Student: What surface does this antibody Fv cover on its target, a DsrE/DsrF-like family protein from Heliomicrobium?

Tutor: A patch of loops and short helical stretches that mixes charged and nonpolar side chains. Every structure and binding verdict here comes from prediction, with nothing measured.

Student: The target sequence is MKIIYHVGDMQGWPKVFNSLGGFFQVAPQSFDLLILANGPGVQGLVKTDNPQGDFSPYERLPELVEKGAKILACENALRRNNIDVKDLPAFVSTVSSSIVELAEKQAAGYSYIRA

The starting design is VH: EVKLHQSGAELVNPGASVKISCKAPGYTSIENFIEWVKQRPGHGLEWIGEINPNSGRTNYNEKFKDKATFTADTSSNTAYMQLSSLTSDDSAVYYCAKRQSRYWGQGTTVTVSS VL: DIELTQSPSSMYASLGERVTITCKASQDVKLFLNWFQQKPGKSPKTLIYHARYLFDGVPSRFSGSGSGQDYSLIISSLEFEDMGIYYCLQESSSTSTFGGGTKLELK

The two are predicted to dock like this:
Amino acid sequence: MKIIYHVGDMQGWPKVFNSLGGFFQVAPQSFDLLILANGPGVQGLVKTDNPQGDFSPYERLPELVEKGAKILACENALRRNNIDVKDLPAFVSTVSSSIVELAEKQAAGYSYIRA
Amino acid sequence: EVKLHQSGAELVNPGASVKISCKAPGYTSIENFIEWVKQRPGHGLEWIGEINPNSGRTNYNEKFKDKATFTADTSSNTAYMQLSSLTSDDSAVYYCAKRQSRYWGQGTTVTVSS
Amino acid sequence: DIELTQSPSSMYASLGERVTITCKASQDVKLFLNWFQQKPGKSPKTLIYHARYLFDGVPSRFSGSGSGQDYSLIISSLEFEDMGIYYCLQESSSTSTFGGGTKLELK
């Protein structure tokens, strides 16, 4: 089972944790789960102020990684959001173009889910 | 190489205040927290707290919330820690660090005279 | 606050030995655990960040492992320059905490 989960904004992060919580309980023994952040969604990959105080994806990203997810960040989105690649968690990788990555993965049999 | 540069050693009187500076390159990242760490002679490291210079958000170790105050000046890329009401227990080397303590300053020795 | 307990507090080891230093957290720190080395009179130096990732320029004989509450720093074959004090730090919450340190001395 191959999934690429796309997070394009900060409002998508609560949905990622909710839906993947259920997925990990019923997932097959072997799966390939990618989580790709682009646009403003990359802000969830770094420690930031959150005056709303409700949800912090940053502090929970290790939960996803420890369960086998791979987290990817679009380099163009990082630059547009003033995020240095060196400030990402060590377990986050980058891709140069989110559009190319999404297209290639879908062509390789990944199911696309927009958060 | 990214390095943090701290102000020089301080010899101060009990009850006074001291302000330590930490000049760090690149306050442009939203993850750009500057952390402060205390080390008394012969003791381990203690985390005092942190400031995000871009937003002004601070997080303090409860032990130090009445002792330390953080400020920052983004125009000079400099963070500051003020220590107030100094006692001999405040005599220590103080470090600043950046990006989750991955890069460290050279340390600033504060000696509180008795 | 999250407490970190390092073990041992001090140890002696011979060149070429495998050394293991542990850090136990009072609660789950979710991989947000870093390791530092400090030599006398020097600033701490980052070795491992986020449990198991080597900081740039750190020799490959250093590695980190663990999850949840239990973490380890491993030196696969001790070298003379590895003498010093080792600290863990958790950064899983808005406040961070250092472990008490482990002094590593040549036998």
């Amino acid at each position: 089972m191959k999934i690429i989960y796309h997070v394009g904004d900060m409002q998508g992060w609560p949905k990622v944790f909710n839906s993947l919580g259920g997925f990990f309980q019923v997932a097959p023994q072997s799966f390939d789960l990618l989580i790709l952040a682009n646009g403003p969604g990359v802000q969830g990959l770094v420690k930031t102020d959150n005056p709303q105080g409700d949800f912090s994806p940053y502090e929970r990203l290790p939960e996803l990684v420890e369960k086998g997810a791979k987290i990817l960040a679009c380099e163009n989105a990082l630059r547009r959001n003033n995020i240095d690649v060196k400030d990402l968690p060590a377990f986050v990788s980058t891709v140069s173009s989110s559009i190319v990555e999404l297209a290639e993965k879908q062509a390789a049999g990944y199911s696309y889910i927009r958060a | 190489e990214v390095k943090l540069h701290q102000s020089g050693a301080e010899l101060v009187n009990p009850g006074a205040s001291v302000k330590i500076s930490c000049k760090a390159p690149g306050y442009t990242s939203i993850e750009n927290f500057i952390e402060w760490v205390k080390q008394r002679p012969g003791h381990g490291l203690e985390w005092i707290g942190e400031i995000n210079p871009n937003s002004g958000r601070t997080n303090y170790n409860e032990k130090f919330k009445d002792k330390a105050t953080f400020t920052a000046d983004t125009s000079s890329n400099t963070a500051y820690m003020q220590l107030s009401s100094l006692t001999s227990d405040d005599s220590a080397v103080y470090y600043c660090a950046k990006r989750q303590s991955r890069y460290w300053g050279q340390g600033t020795t504060v000696t509180v005279s008795s | 606050d999250i407490e970190l307990t390092q073990s041992p507090s001090s140890m002696y080891a011979s060149l070429g030995e495998r050394v293991t230093i542990t850090c136990k957290a009072s609660q789950d720190v979710k991989l947000f655990l870093n390791w530092f080395q400090q030599k006398p009179g020097k600033s701490p130096k980052t070795l491992i960040y986020h449990a198991r990732y080597l900081f740039d320029g750190v020799p490959s004989r250093f590695s980190g492992s663990g999850s949840g509450q239990d973490y380890s720093l491993i030196i696969s074959s001790l070298e003379f320059e590895d003498m010093g004090i080792y600290y863990c730090l958790q950064e899983s919450s808005s406040t961070s905490t250092f472990g008490g340190g482990t002094k590593l001395e040549l036998k």

How do they meet?

Tutor: H: and L: mark the antibody's heavy and light chains, each numbered sequentially; unprefixed residues are the target's. The heavy chain reaches Val46, Lys47, Asp49, Lys86 and Asp87, while the light chain lies across Pro62, Ala90 and Phe91.

Student: What does L:F32L do?

Tutor: Predicted binding is reduced. In CDR-L1, L:Phe32 rests against Tyr58, Glu59, Pro62 and Phe91. With leucine the complex cannot be modelled reliably, suggesting this patch needs the broad aromatic ring.

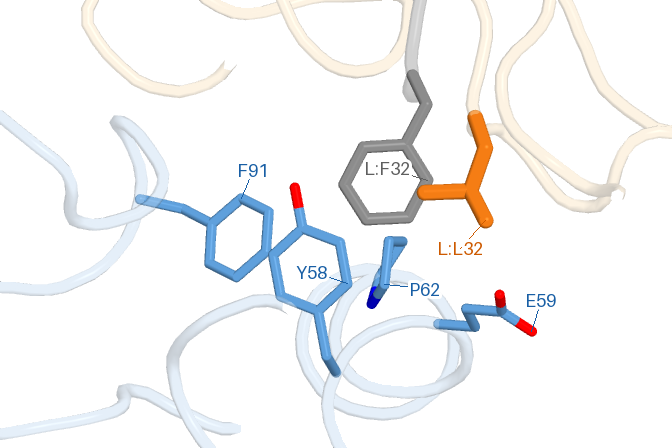
L:F32L beside Tyr58, Glu59, Pro62 and Phe91, with the old side chain gray, the new one orange and target residues blue. Throughout, dashed lines are the polar contacts of just the one model drawn; only those that persist from model to model count as bonds in the text.

Student: And L:S94N, in CDR-L3?

Tutor: Predicted binding is unchanged. Either polar side chain only grazes Lys47. A salt bridge appears between L:Arg52 and Glu66, without evident benefit.

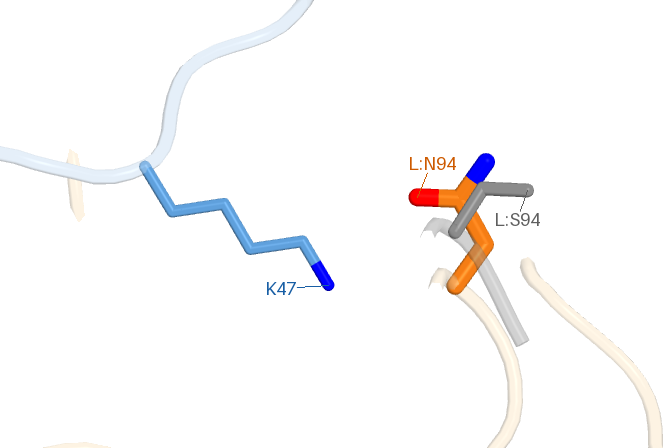
L:S94N near Lys47.

Student: How does H:S55T fare?

Tutor: Computed binding holds level. Threonine keeps this CDR-H2 serine's hydrogen bond to Asp49 and adds packing there, while H:Ile30 loses touch with Val46 and Ile83.

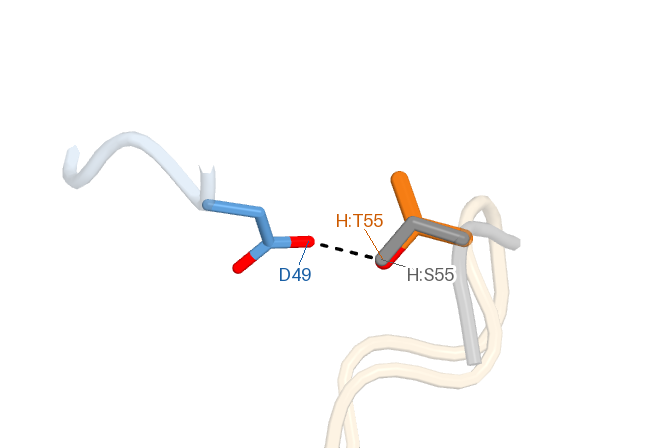
H:S55T beside Asp49.

Student: What about H:S55V?

Tutor: Computed binding goes down, and the antibody's placement becomes uncertain. Valine resembles threonine but lacks its hydroxyl, so the bond to Asp49 probably matters in the starting design.

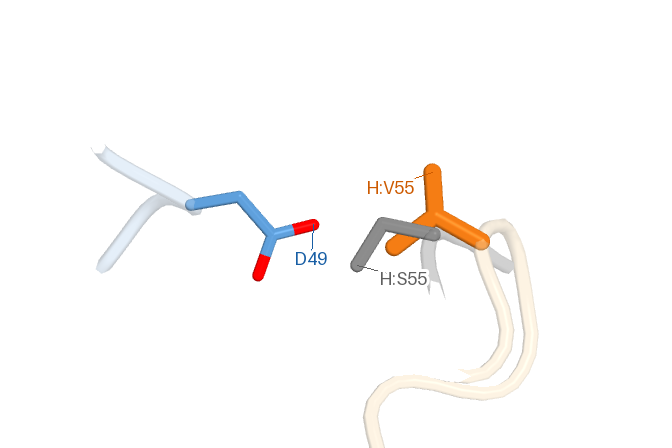
H:S55V with Asp49.

Student: What comes of H:I30V, in CDR-H1?

Tutor: It leaves predicted binding unchanged. The shorter side chain trades Val46 and Ile83 for packing on Asn82, with a backbone hydrogen bond there too. H:Lys98 also pairs with Asp87.

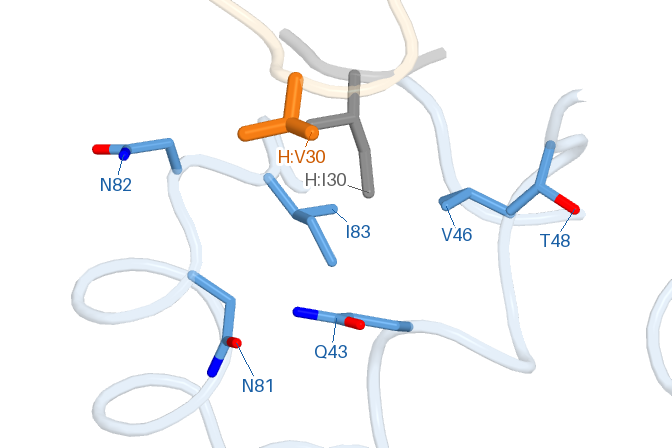
H:I30V among Val46, Asn82 and Ile83.

Student: And H:R57K, in CDR-H2?

Tutor: Computed binding stays put. Both long, positive side chains lie against Asp49, so they seem interchangeable.

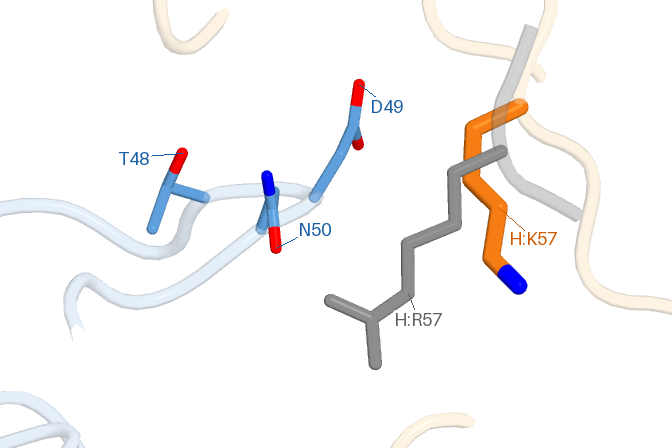
H:R57K near Thr48, Asp49 and Asn50.

Student: What happens with H:F33Y+H:S55T+H:R99P?

Tutor: Predicted binding is reduced, and no dependable arrangement emerges. Beforehand, H:Phe33 leans on Lys47 and H:Arg99 has no stable contact. Threonine alone is tolerated, so suspicion falls on the added hydroxyl at H:33, the backbone-constraining proline, or the combination.

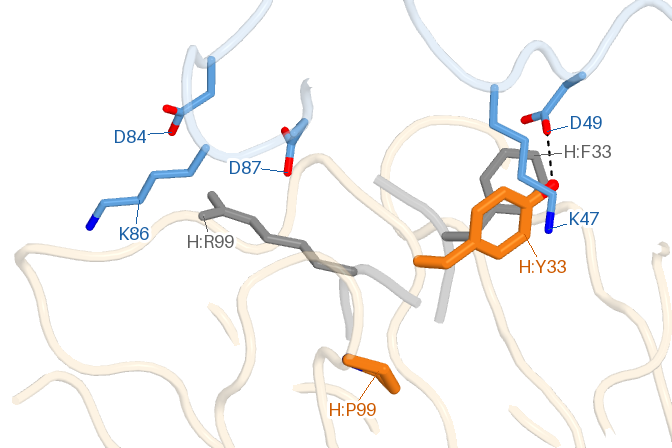
H:F33Y and H:R99P with Lys47, Asp49, Asp84, Lys86 and Asp87.

Student: What does H:R99Y do?

Tutor: Predicted binding is greatly improved, making this the best design so far. Where arginine finds no steady partner, this CDR-H3 tyrosine hydrogen-bonds to Asp84 and packs against Asp84, Lys86 and Asp87. H:Val2 and H:Tyr103 also settle against Lys86. A rigid ring with a polar tip seems well suited to this charged stretch.

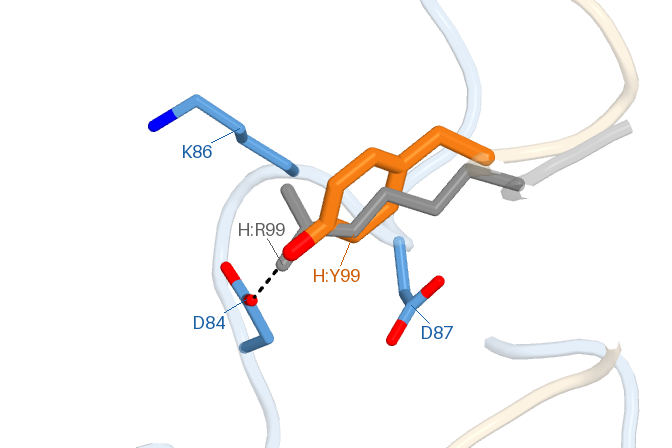
H:R99Y beside Asp84, Lys86 and Asp87.

Student: And adding H:E31R?

Tutor: Computed binding goes up, so this becomes the best design so far. The CDR-H1 glutamate has no lasting contact by now, and arginine only brushes Lys47 and Asp49, so contacts explain little. Removing negative charge near Asp49 and Asp87 may help.

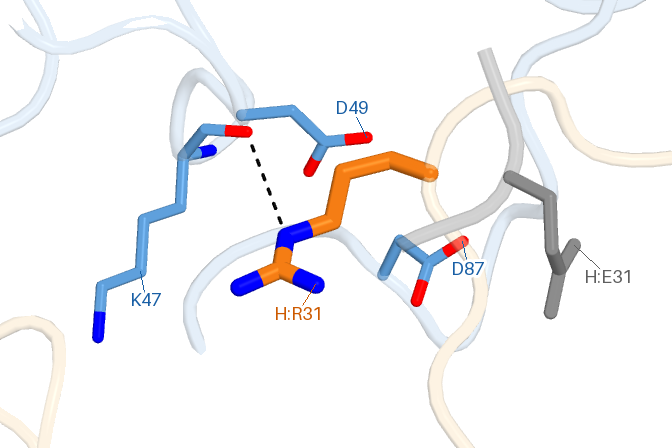
H:E31R near Lys47, Asp49 and Asp87.

Student: How does H:S55T behave on this background?

Tutor: Predicted binding is unchanged. Neither serine nor threonine now holds the target steadily, so the earlier bond to Asp49 appears to depend on context.

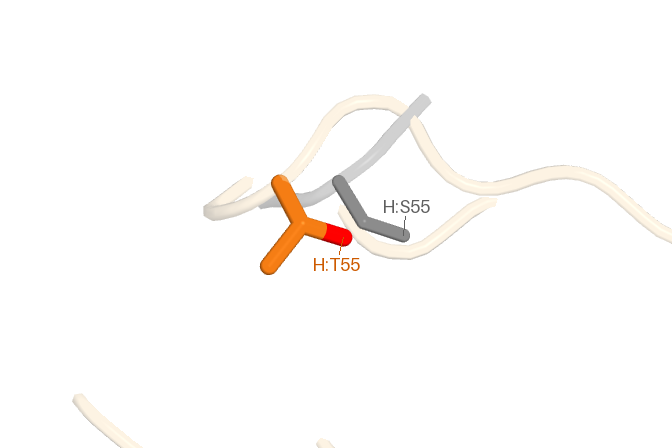
H:S55T, with no target residue close enough to draw.

Student: What about H:S29H, in CDR-H1?

Tutor: There is no real shift in computed binding. Histidine keeps serine's packing on Asp84 and hydrogen-bonds to Asn82 instead of Asp87, apparently an even exchange.

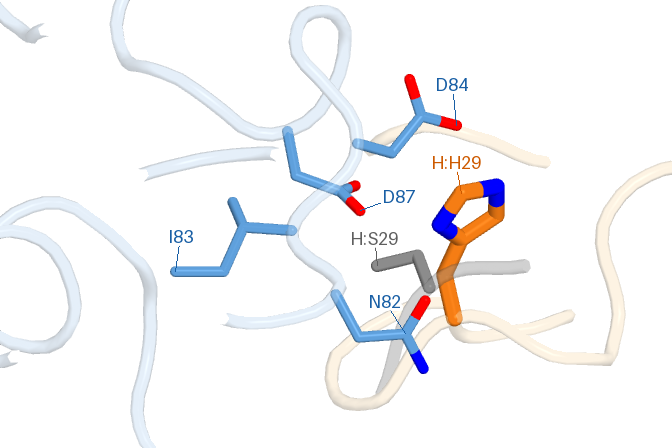
H:S29H with Asn82, Asp84 and Asp87.

Student: And H:Y99P?

Tutor: Computed binding goes down sharply. Proline retains none of tyrosine's contacts with Asp84, Lys86 and Asp87. H:Val2 and H:Arg102 also release Lys86, and H:Ser29 releases Asp87, suggesting that tyrosine supports the surrounding interface. It stays.

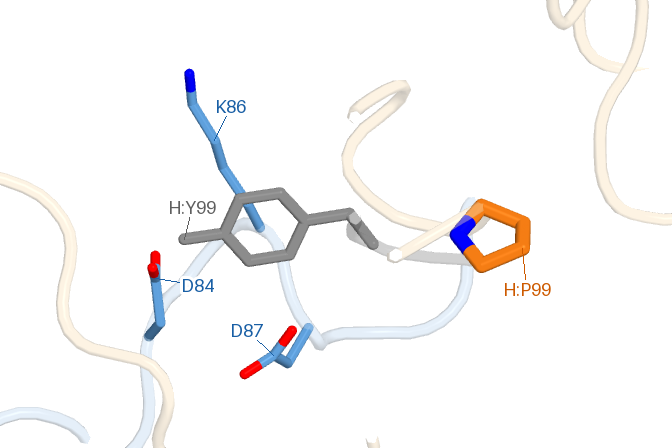
H:Y99P beside Asp84, Lys86 and Asp87.

Student: What follows from L:E91D, in CDR-L3?

Tutor: Predicted binding is unchanged. Glutamate skims Tyr58, whereas the shorter aspartate bonds to Lys47 through its own backbone. Meanwhile H:Asn52 loses its hydrogen bond to Asp49.

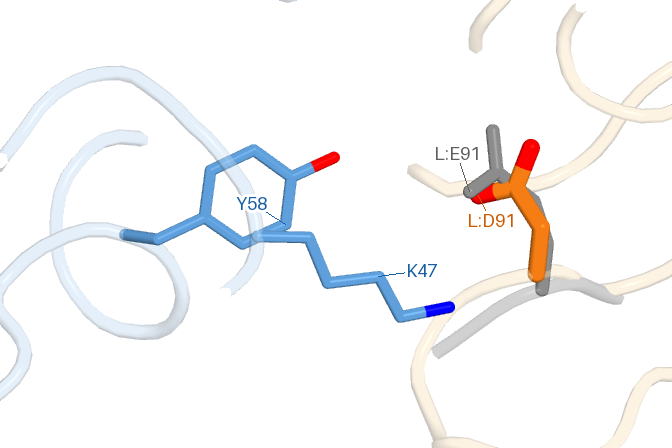
L:E91D near Lys47 and Tyr58.

Student: How about H:F33M+H:R57T+L:Y49V?

Tutor: Predicted binding is improved, and all three carry forward in the best design so far. H:Met33 touches Asp49 more lightly than phenylalanine does, H:Thr57 still packs on Asp49, and the framework residue L:Val49 still meets Ala90. H:Ile30 regains Val46 and Ile83, and H:Arg31 bonds to the Thr48 backbone. Less bulk may let CDR-H1 sit closer, but no single change can be credited.

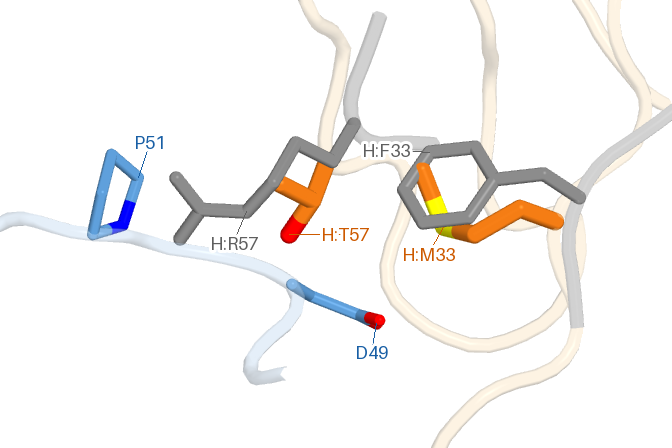
H:R57T and H:F33M with Asp49 and Pro51.

Student: What does L:R52F do, in CDR-L2?

Tutor: Computed binding stays level. The salt bridge to Glu66 disappears and phenylalanine finds no partner, so that bridge seems to contribute little.

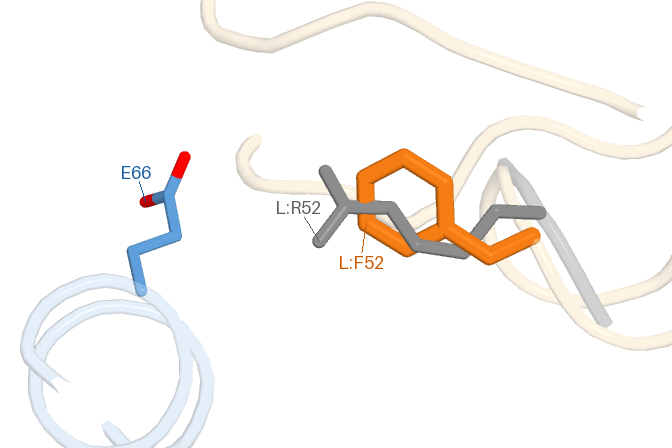
L:R52F near Glu66.

Student: And H:S29H+H:N52Y+L:V49I?

Tutor: Together they leave predicted binding unchanged. H:His29 packs on Asn82 and Asp84, giving up serine's hydrogen bonds to their backbones and to Asp87. H:Tyr52 exchanges a bond to Asp49 for one to the Thr48 backbone and packs on both residues. L:Ile49 keeps Ala90. Gains and losses may cancel.

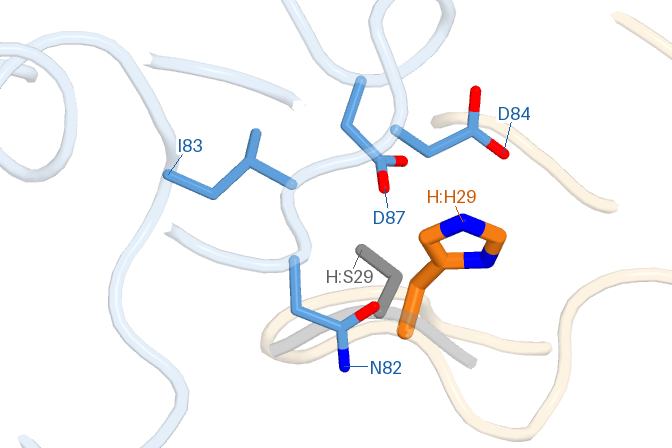
H:S29H among Asn82, Ile83, Asp84 and Asp87.

Student: What about H:S29N+H:R102I+L:S94H?

Tutor: Predicted binding is heavily reduced. H:Asn29 merely rests on Asn82, without serine's hydrogen bonds. H:Ile102 loses arginine's bond to the Lys86 backbone, L:His94 leaves Pro51, and H:Ile30 slips off Val46 and Asn82. Since histidine at H:29 sheds the same bonds harmlessly, losing H:Arg102 is a plausible cause, though it is not tested alone.

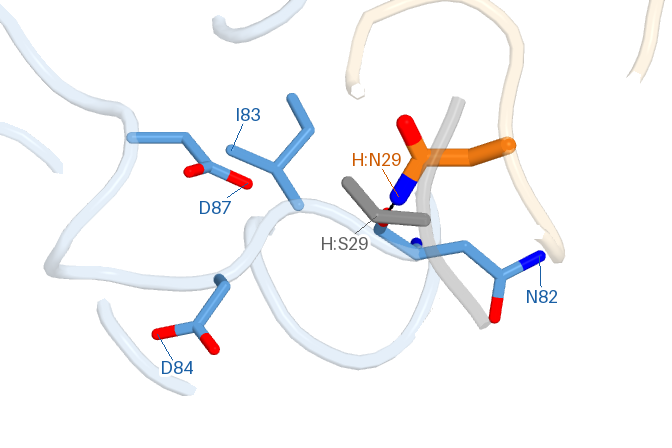
H:S29N with Asn82, Ile83, Asp84 and Asp87.

Student: How does H:R31A fare?

Tutor: Predicted binding is unchanged. Arginine by now forms a salt bridge with Asp49 and bonds to the Thr48 backbone, but also sits close to the positive Lys47. Alanine simply packs on Val46 and Asp87, while H:Glu50 pairs with Lys47. This hints that the earlier gain owes more to removing glutamate than to adding arginine.

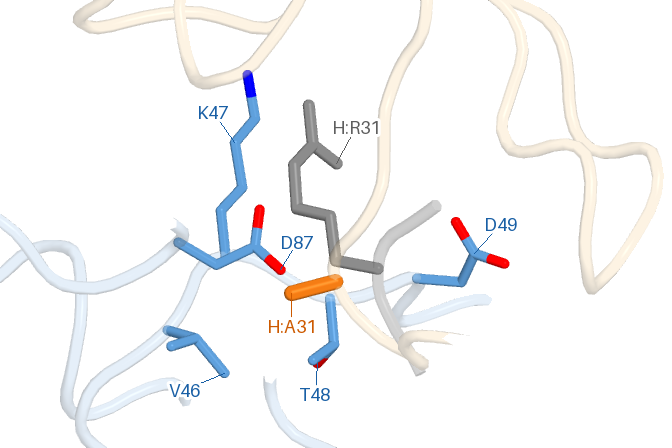
H:R31A among Val46, Lys47, Thr48, Asp49 and Asp87.

Student: Which design is best overall?

Tutor: The one carrying H:E31R+H:F33M+H:R57T+H:R99Y+L:Y49V. Its predicted binding is greatly improved over the start, and its interface is modelled with confidence.

Its sequence is VH: EVKLHQSGAELVNPGASVKISCKAPGYTSIRNMIEWVKQRPGHGLEWIGEINPNSGTTNYNEKFKDKATFTADTSSNTAYMQLSSLTSDDSAVYYCAKYQSRYWGQGTTVTVSS VL: DIELTQSPSSMYASLGERVTITCKASQDVKLFLNWFQQKPGKSPKTLIVHARYLFDGVPSRFSGSGSGQDYSLIISSLEFEDMGIYYCLQESSSTSTFGGGTKLELK

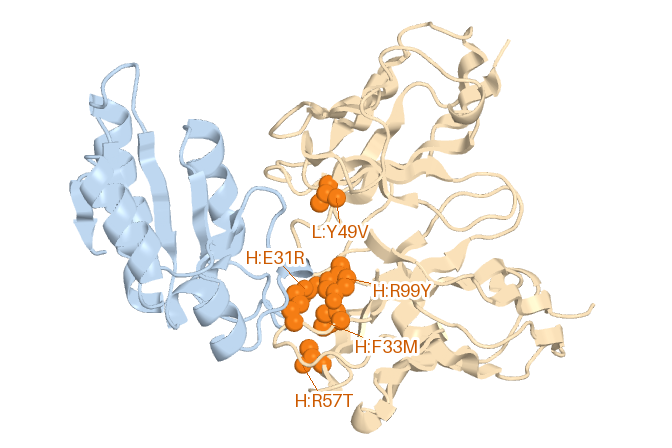
The whole final complex, with the target pale blue, the binder pale orange and side chains that differ from the start as orange spheres.

Student: So what does this target want from a binder?

Tutor: The predictions favor two aromatic anchors: tyrosine at H:99 against Asp84, Lys86 and Asp87, and phenylalanine at L:32 against Tyr58, Glu59, Pro62 and Phe91. They favor arginine or alanine at H:31, and the smaller H:Met33, H:Thr57 and L:Val49 as a set. More tentatively, they support keeping H:Arg102 to bond with the Lys86 backbone, and a hydroxyl at H:55 wherever it reaches Asp49. The salt bridge to Glu66 looks optional. The things to avoid are proline at H:99, leucine at L:32, valine at H:55 and glutamate at H:31.